User: The target is peptide deformylase from Bacilli.

Target sequence: MTVKAIVTYPAEILEQVCEPVKIFDKKLAKLLTDMYETMIEFDGVGLAAPQIGVNKQIAIVDIDDESGTIELINPEILETSGEQNGIEGCLSFPGLYGEVLRPYYVKIKAYDRKGKPFVMEAEDYLARAIQHEIDHLHGVLFTSKVSKYLDEEELEEVEQND

Starting minibinder: MQQPPVHRLLLRARRIMRAAERTGGMKAAARKTIKDIREYGAKSSPKIRATLNESIRELKKFL

A model of the two together, with the target as the first chain:
């Protein structure tokens, strides 16, 4: 188990397009374990490999629901529909939160750690987290999609009501 | 991706409680999380503080 340091903006790797994973081996499995431990340590619901300095198309998502921990290798968005507005934050932008409009629904394909393809669908908060992490793999940061940033008072007001 | 501060603290607490049920060895993490929740709650609205205090009560069950 190794908790990795979080790469913070304006580090260049965060805005680079990540390389596909070609080799599905024990080094990949170790990296996924380290990414999970890192996400947990920093109270995250998602983490992308560039956020720990690795330029590979690897992400994990765990929103603490029945879906459990989702490992996404070489993910590709197949379909989207609907829309939702919600608050996003990012471990690479400490303390920064903003409203982001995203599709409500997403259908993706990806590979598991053994190189087997899978397709899944997600809605609502899970779809939001998945899309946020996939964006990282293409050098797209949530700040490019924020319509309104929120300060501490505004965050407290939103969280108080839900 | 990261949730706003209150939801983040609640998430941390839930993850600790789940781990403690499996292994029983989470007392230090629970104590630290209770401390962080108290510090945040001290400057929060009464409604948020009440929610955070509920998590403290749950975490104390593992101490």
């Amino acid at each position: 188990m190794t908790v990795k340091a979080i790469v913070t903006y304006p580090a260049e790797i965060l805005e680079q397009v990540c390389e596909p994973v070609k080799i599905f081996d024990k080094k990949l499995a170790k990296l996924l374990t380290d990414m999970y431990e890192t996400m947990i340590e920093f109270d995250g619901v998602g983490l992308a490999a560039p956020q720990i300095g690795v330029n590979k198309q690897i992400a994990i998502v765990d929103i603490d629901d029945e879906s459990g921990t989702i490992e996404l290798i070489n993910p590709e968005i197949l379909e989207t529909s609907g829309e939702q507005n919600g608050i996003e934050g990012c471990l690479s932008f400490p303390g920064l939160y903003g409203e982001v409009l995203r599709p409500y629904y997403v259908k993706i394909k990806a590979y598991d750690r053994k190189g087997k393809p899978f397709v899944m669908e997600a809605e609502d908060y899970l779809a939001r987290a998945i899309q946020h992490e996939i964006d990282h793999l293409h050098g797209v940061l949530f700040t490019s999609k924020v319509s309104k940033y929120l300060d501490e008072e505004e965050l407290e007001e939103v969280e108080q009501n839900d | 991706m990261q949730q706003p501060p209150v939801h983040r603290l609640l998430l941390r607490a839930r993850r600790i409680m789940r781990a403690a049920e499996r292994t029983g060895g989470m007392k230090a993490a629970a104590r630290k999380t209770i401390k962080d929740i108290r510090e945040y709650g001290a400057k929060s609205s009464p409604k948020i503080r009440a929610t955070l205090n509920e998590s403290i009560r749950e975490l104390k069950k593992f101490l």

Advisor: Every structure and binding outcome here is computed, not measured.

User: The first step is Arg12→Pro, in the binder's first helix, where arginine lies against the target's Asp43 in a salt bridge. How does this alter the interaction?

Advisor: The predicted interaction is greatly diminished, and no reliable bound arrangement emerges. Proline lacks the backbone NH that a helix needs, so it probably disrupts this one.

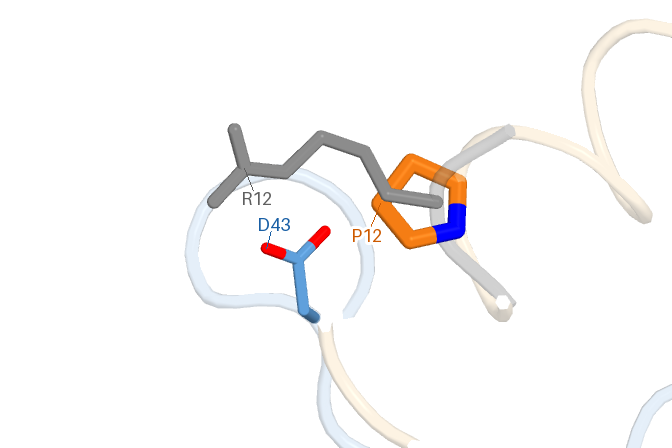
Arg12→Pro beside target Asp43, with the old side chain gray, the new one orange and target residues blue. Here and below, any dashes link polar atoms that lie close in one sampled model; the text goes by what most predictions agree on, which may be fewer bonds.

User: Does Arg12→Phe, at the same Asp43 contact, gain binding?

Advisor: No, predicted binding is about neutral. Phenylalanine rests against Asp43 without the salt bridge, suggesting that the charge is dispensable and proline's problem lies in the backbone.

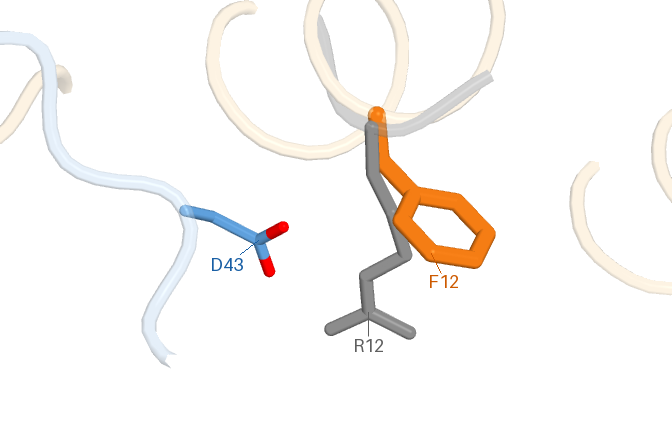
Arg12→Phe beside target Asp43.

User: Binder Val6, early in that helix, touches target Glu159 and hydrogen-bonds to it through the backbone. What would you anticipate from Val6→Ser?

Advisor: Essentially no predicted change. Serine keeps the backbone bond and adds a side-chain one, while binder His7 loses its hydrogen bonds to Glu159. The gains and losses may cancel.

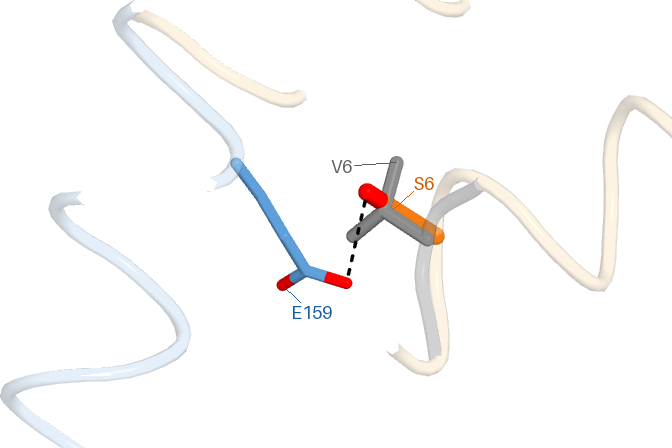
Val6→Ser beside target Glu159.

User: Farther along, binder Arg18 forms a salt bridge with target Asp64. Does Arg18→Lys gain or lose affinity?

Advisor: Neither; modelled affinity is roughly conserved. Lysine keeps the bridge, so either positive side chain seems to serve.

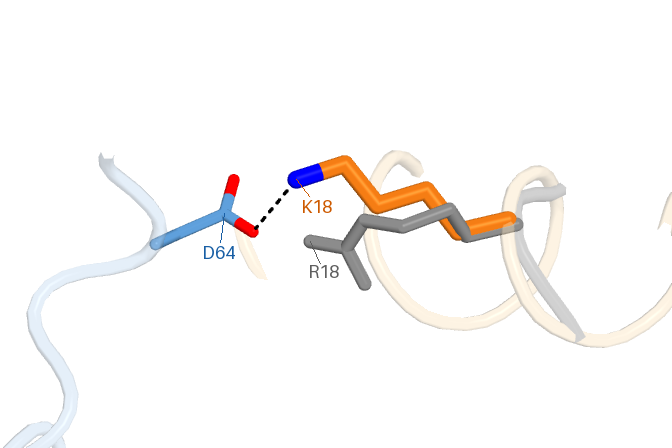
Arg18→Lys beside target Asp64.

User: Binder Arg15 touches target Ile40 and hydrogen-bonds to the target backbone at Gly44 and Asp62. Is Arg15→Asn stronger, weaker or unchanged?

Advisor: Much weaker in the prediction, with no dependable placement on the target. Asparagine can donate hydrogen bonds but is probably too short to reach those backbone groups.

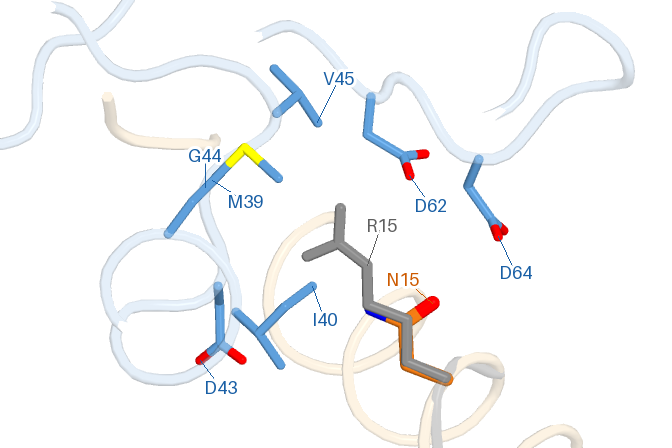
Arg15→Asn laid onto the earlier design's pose, near target Ile40, Gly44 and Asp62.

User: Also in the first helix, Arg8 contacts target Asp43 and hydrogen-bonds to target Tyr97. Is Arg8→Pro an upgrade?

Advisor: No, a large predicted downgrade, leaving the binding geometry uncertain. Proline may again distort the helix, though that cannot be separated from losing arginine's contacts.

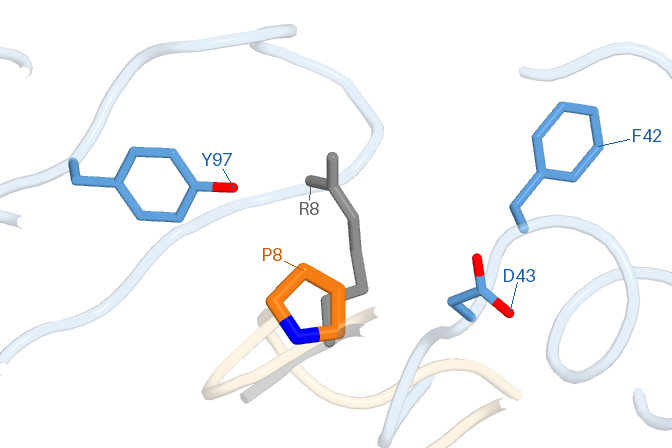
Arg8→Pro laid onto the earlier design's pose, near target Phe42, Asp43 and Tyr97.

User: How does Arg15→Tyr, replacing the arginine that reaches target Ile40, Gly44 and Asp62, alter the interaction?

Advisor: The computed interaction is sharply diminished. Tyrosine makes no lasting contact, and binder Arg8 loses its bond to target Tyr97. Both mutations here suggest that the site needs arginine's long, flexible reach and multiple hydrogen-bond donors.

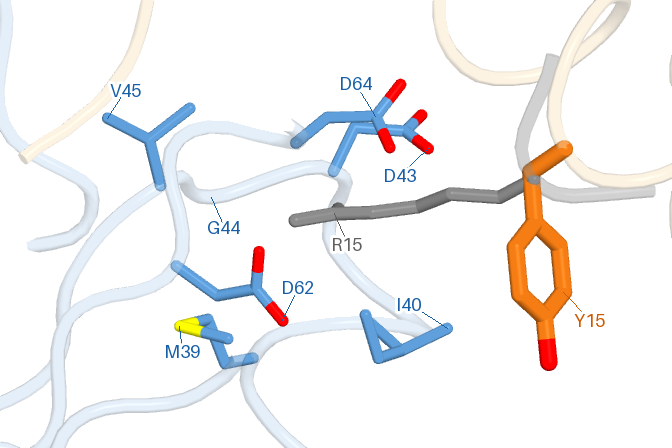
Arg15→Tyr near target Ile40, Gly44 and Asp62.

User: Pro4, in the binder's opening loop, sits against target Tyr97, Leu155 and Glu159. Is Pro4→Tyr a gain-of-binding mutation?

Advisor: No, it is predicted to lose binding. Tyrosine keeps those partners, adds target Ile87 and Val158, and hydrogen-bonds to target Asp162. However, binder Gln2 and Gln3 lose their bonds to Tyr97. Proline's rigid ring may hold its neighbours in place.

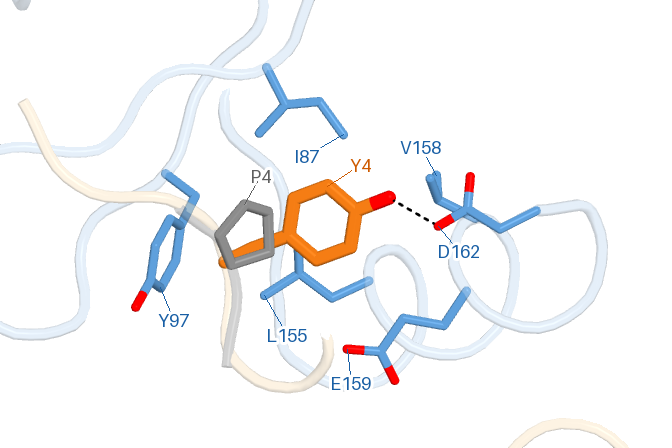
Pro4→Tyr among target Ile87, Tyr97, Leu155, Val158, Glu159 and Asp162.

User: Binder Pro5 starts the first helix and leans on target Tyr97. What would you expect from Pro5→Tyr?

Advisor: A decline in predicted binding. The new ring leaves Tyr97 and only grazes target Glu159, while binder Ser45 loses its hydrogen bonds to target Glu156 and Gln160. Proline suits a helix start and probably fits more snugly against Tyr97.

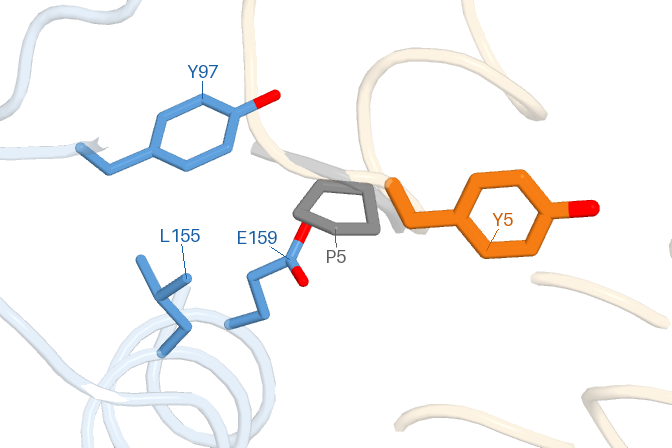
Pro5→Tyr near target Tyr97, Leu155 and Glu159.

User: Does Pro5→Leu, at that same Tyr97 contact, gain or lose affinity?

Advisor: It loses predicted affinity. Leucine also gives up Tyr97 and merely brushes Glu159, so hydrophobicity alone seems no substitute for proline's shape.

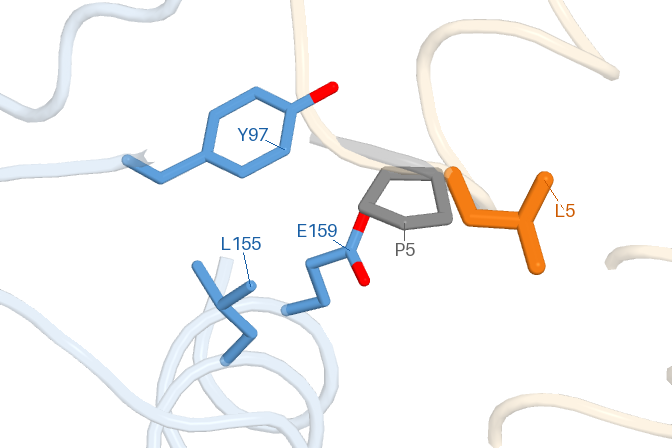
Pro5→Leu near target Tyr97, Leu155 and Glu159.

User: Binder Met1 nestles among target Val45, Glu88, Tyr125, Arg128, Ala129 and His132, its backbone hydrogen-bonded to target Val45, Gly46 and Glu133. Is Met1→Leu stronger, weaker or unchanged?

Advisor: About unchanged, as modelled. Leucine retains the backbone bonds and all the packing except with Arg128. The pocket apparently accepts another hydrophobic side chain of similar size.

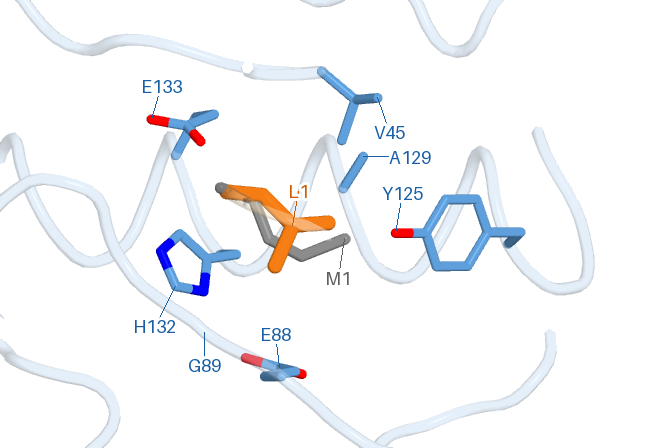
Met1→Leu among target Val45, Glu88, Tyr125, Ala129, His132 and Glu133.

User: The running best is still the starting design. Its Met26 lies in a loop with no stable target contact. Is Met26→Gln an upgrade?

Advisor: Yes, a predicted upgrade, and it becomes the running best. Glutamine makes no stable contact either. Binder Gln2 gains a hydrogen bond to the backbone of target Phe42, but neutral and losing variants show that too, so the contacts don't explain the gain.

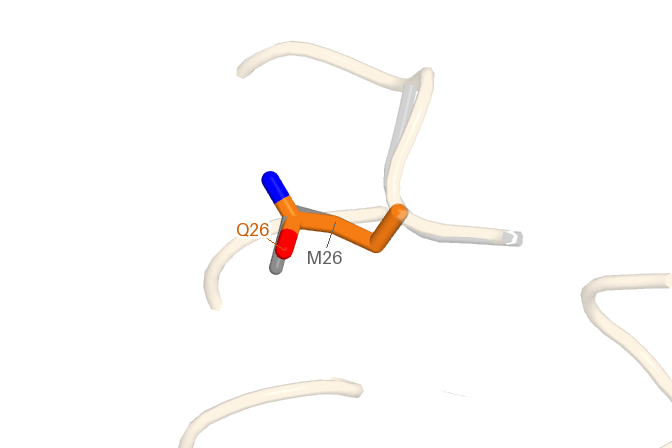
Met26→Gln, with no target residue close enough to draw.

User: With Gln26 carried forward, how does Val6→Leu, replacing the valine against target Glu159, alter the interaction?

Advisor: The modelled interaction is diminished. Leucine keeps the same packing and backbone bond, leaving the cause unclear. Since serine is tolerated, extra bulk is one possibility.

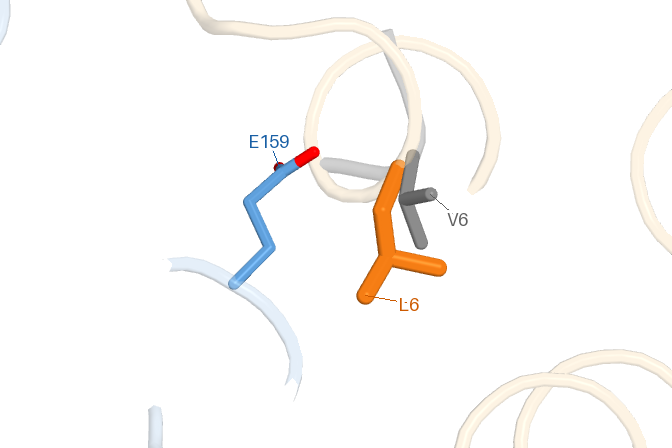
Val6→Leu beside target Glu159.

User: Ile48, in the binder's third helix, rests on target Glu156 and Gln160. Does Ile48→Tyr gain binding?

Advisor: No, predicted binding falls steeply. Tyrosine instead touches target Glu159 and hydrogen-bonds to its backbone, while binder His7 loses contacts with target Glu159 and Asp162. The larger ring may crowd His7 aside.

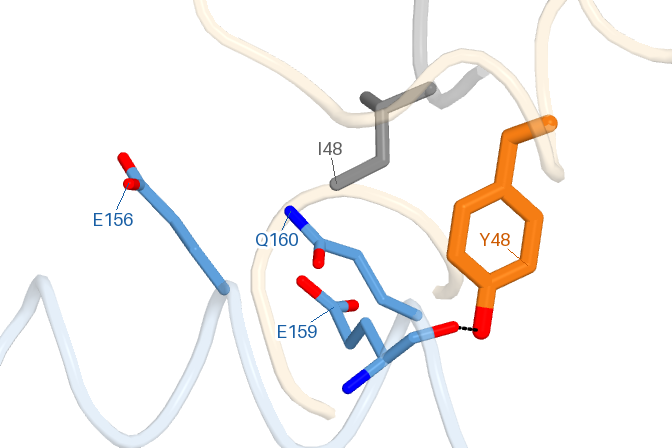
Ile48→Tyr near target Glu156, Glu159 and Gln160.

User: What would you anticipate from Pro4→Tyr now that Gln26 is present, again replacing the proline against target Tyr97, Leu155 and Glu159?

Advisor: A predicted decline again. Tyrosine makes the same broader contacts, and binder Gln2 and Gln3 again lose their bonds to Tyr97. This supports the idea that loop geometry matters more than added contact.

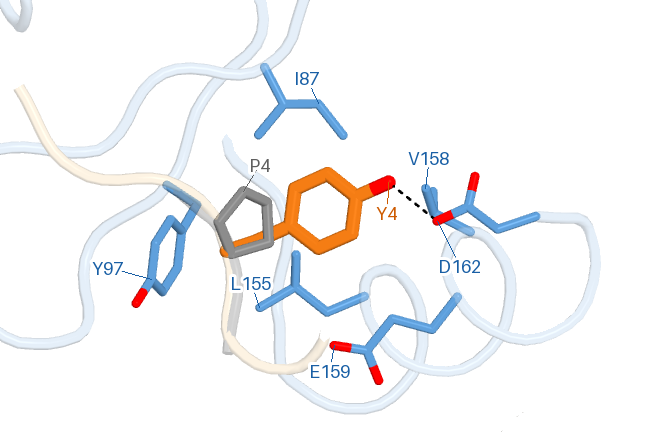
Pro4→Tyr with target Ile87, Tyr97, Leu155, Val158, Glu159 and Asp162.

User: Pro5→Ser puts a small polar residue where proline meets target Tyr97. Does it gain or lose affinity against the running best?

Advisor: It loses computed affinity. Serine's backbone bonds to target Glu159, but the Tyr97 packing disappears, as does a bond from binder His7 to Glu159. Every replacement of Pro5 gives up that packing, making it a likely shared cause.

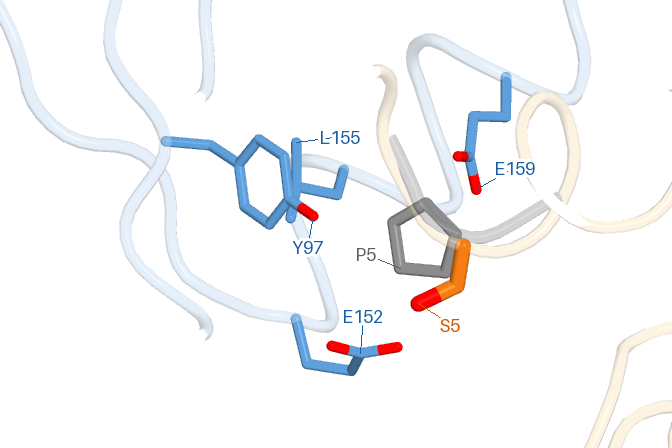
Pro5→Ser near target Tyr97, Glu152, Leu155 and Glu159.

User: Ala30, in the binder's second helix, has no persistent target contact. Is Ala30→Ile an upgrade?

Advisor: Yes, this step is a predicted upgrade and gives the new running best. Isoleucine has no persistent target contact either, so the interface offers no explanation. It might improve packing within the binder.

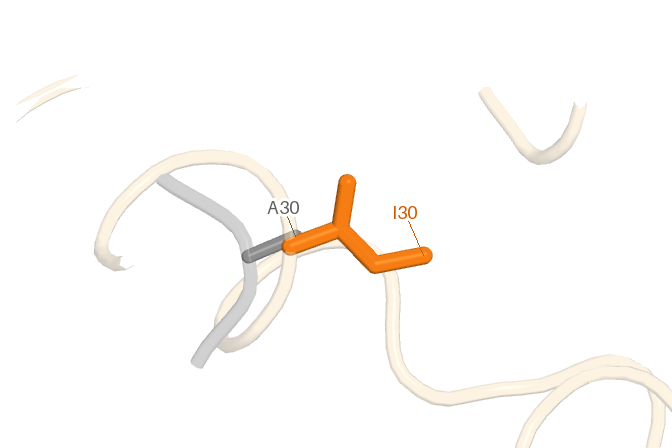
Ala30→Ile, with no target residue close enough to draw.

User: Which design is best overall?

Advisor: The one carrying Met26→Gln and Ala30→Ile. It is predicted to bind far better than the start, with a confidently modelled interface.

Final sequence: MQQPPVHRLLLRARRIMRAAERTGGQKAAIRKTIKDIREYGAKSSPKIRATLNESIRELKKFL

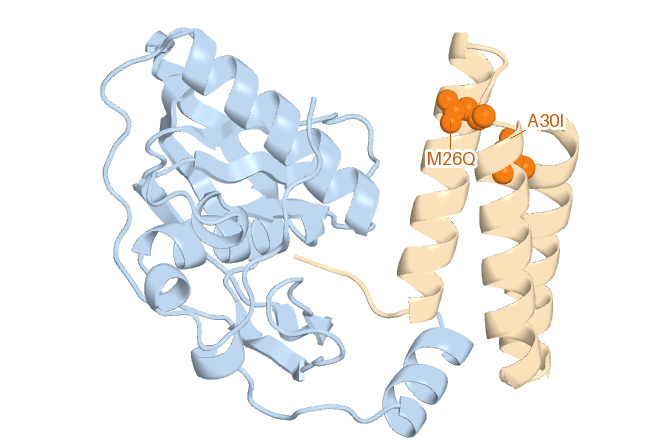
The final complex, with the target pale blue, the binder pale orange and the changed side chains, Gln26 and Ile30, as orange spheres.

User: What does this target want from a binder?

Advisor: The predictions favor methionine or leucine at binder position 1, filling the pocket around target Val45 and His132 and anchored by backbone hydrogen bonds. Binder Gln2 and Gln3 bond to target Tyr97, while Pro4 and Pro5 press against it and outperform every replacement tried.

Along the first helix, they favor Arg15 for reaching the target backbone. Arginine or lysine at 18 pairs with target Asp64, position 12 accepts arginine or phenylalanine, and position 6 does better with valine or serine than with leucine. In the third helix, isoleucine suits position 48. Away from the interface, Gln26 and Ile30 are favored for reasons the contacts don't reveal.

The predictions argue against proline at 8 or 12, asparagine or tyrosine at 15, and tyrosine at 4 or 48, where new contacts appear to come at the expense of existing ones.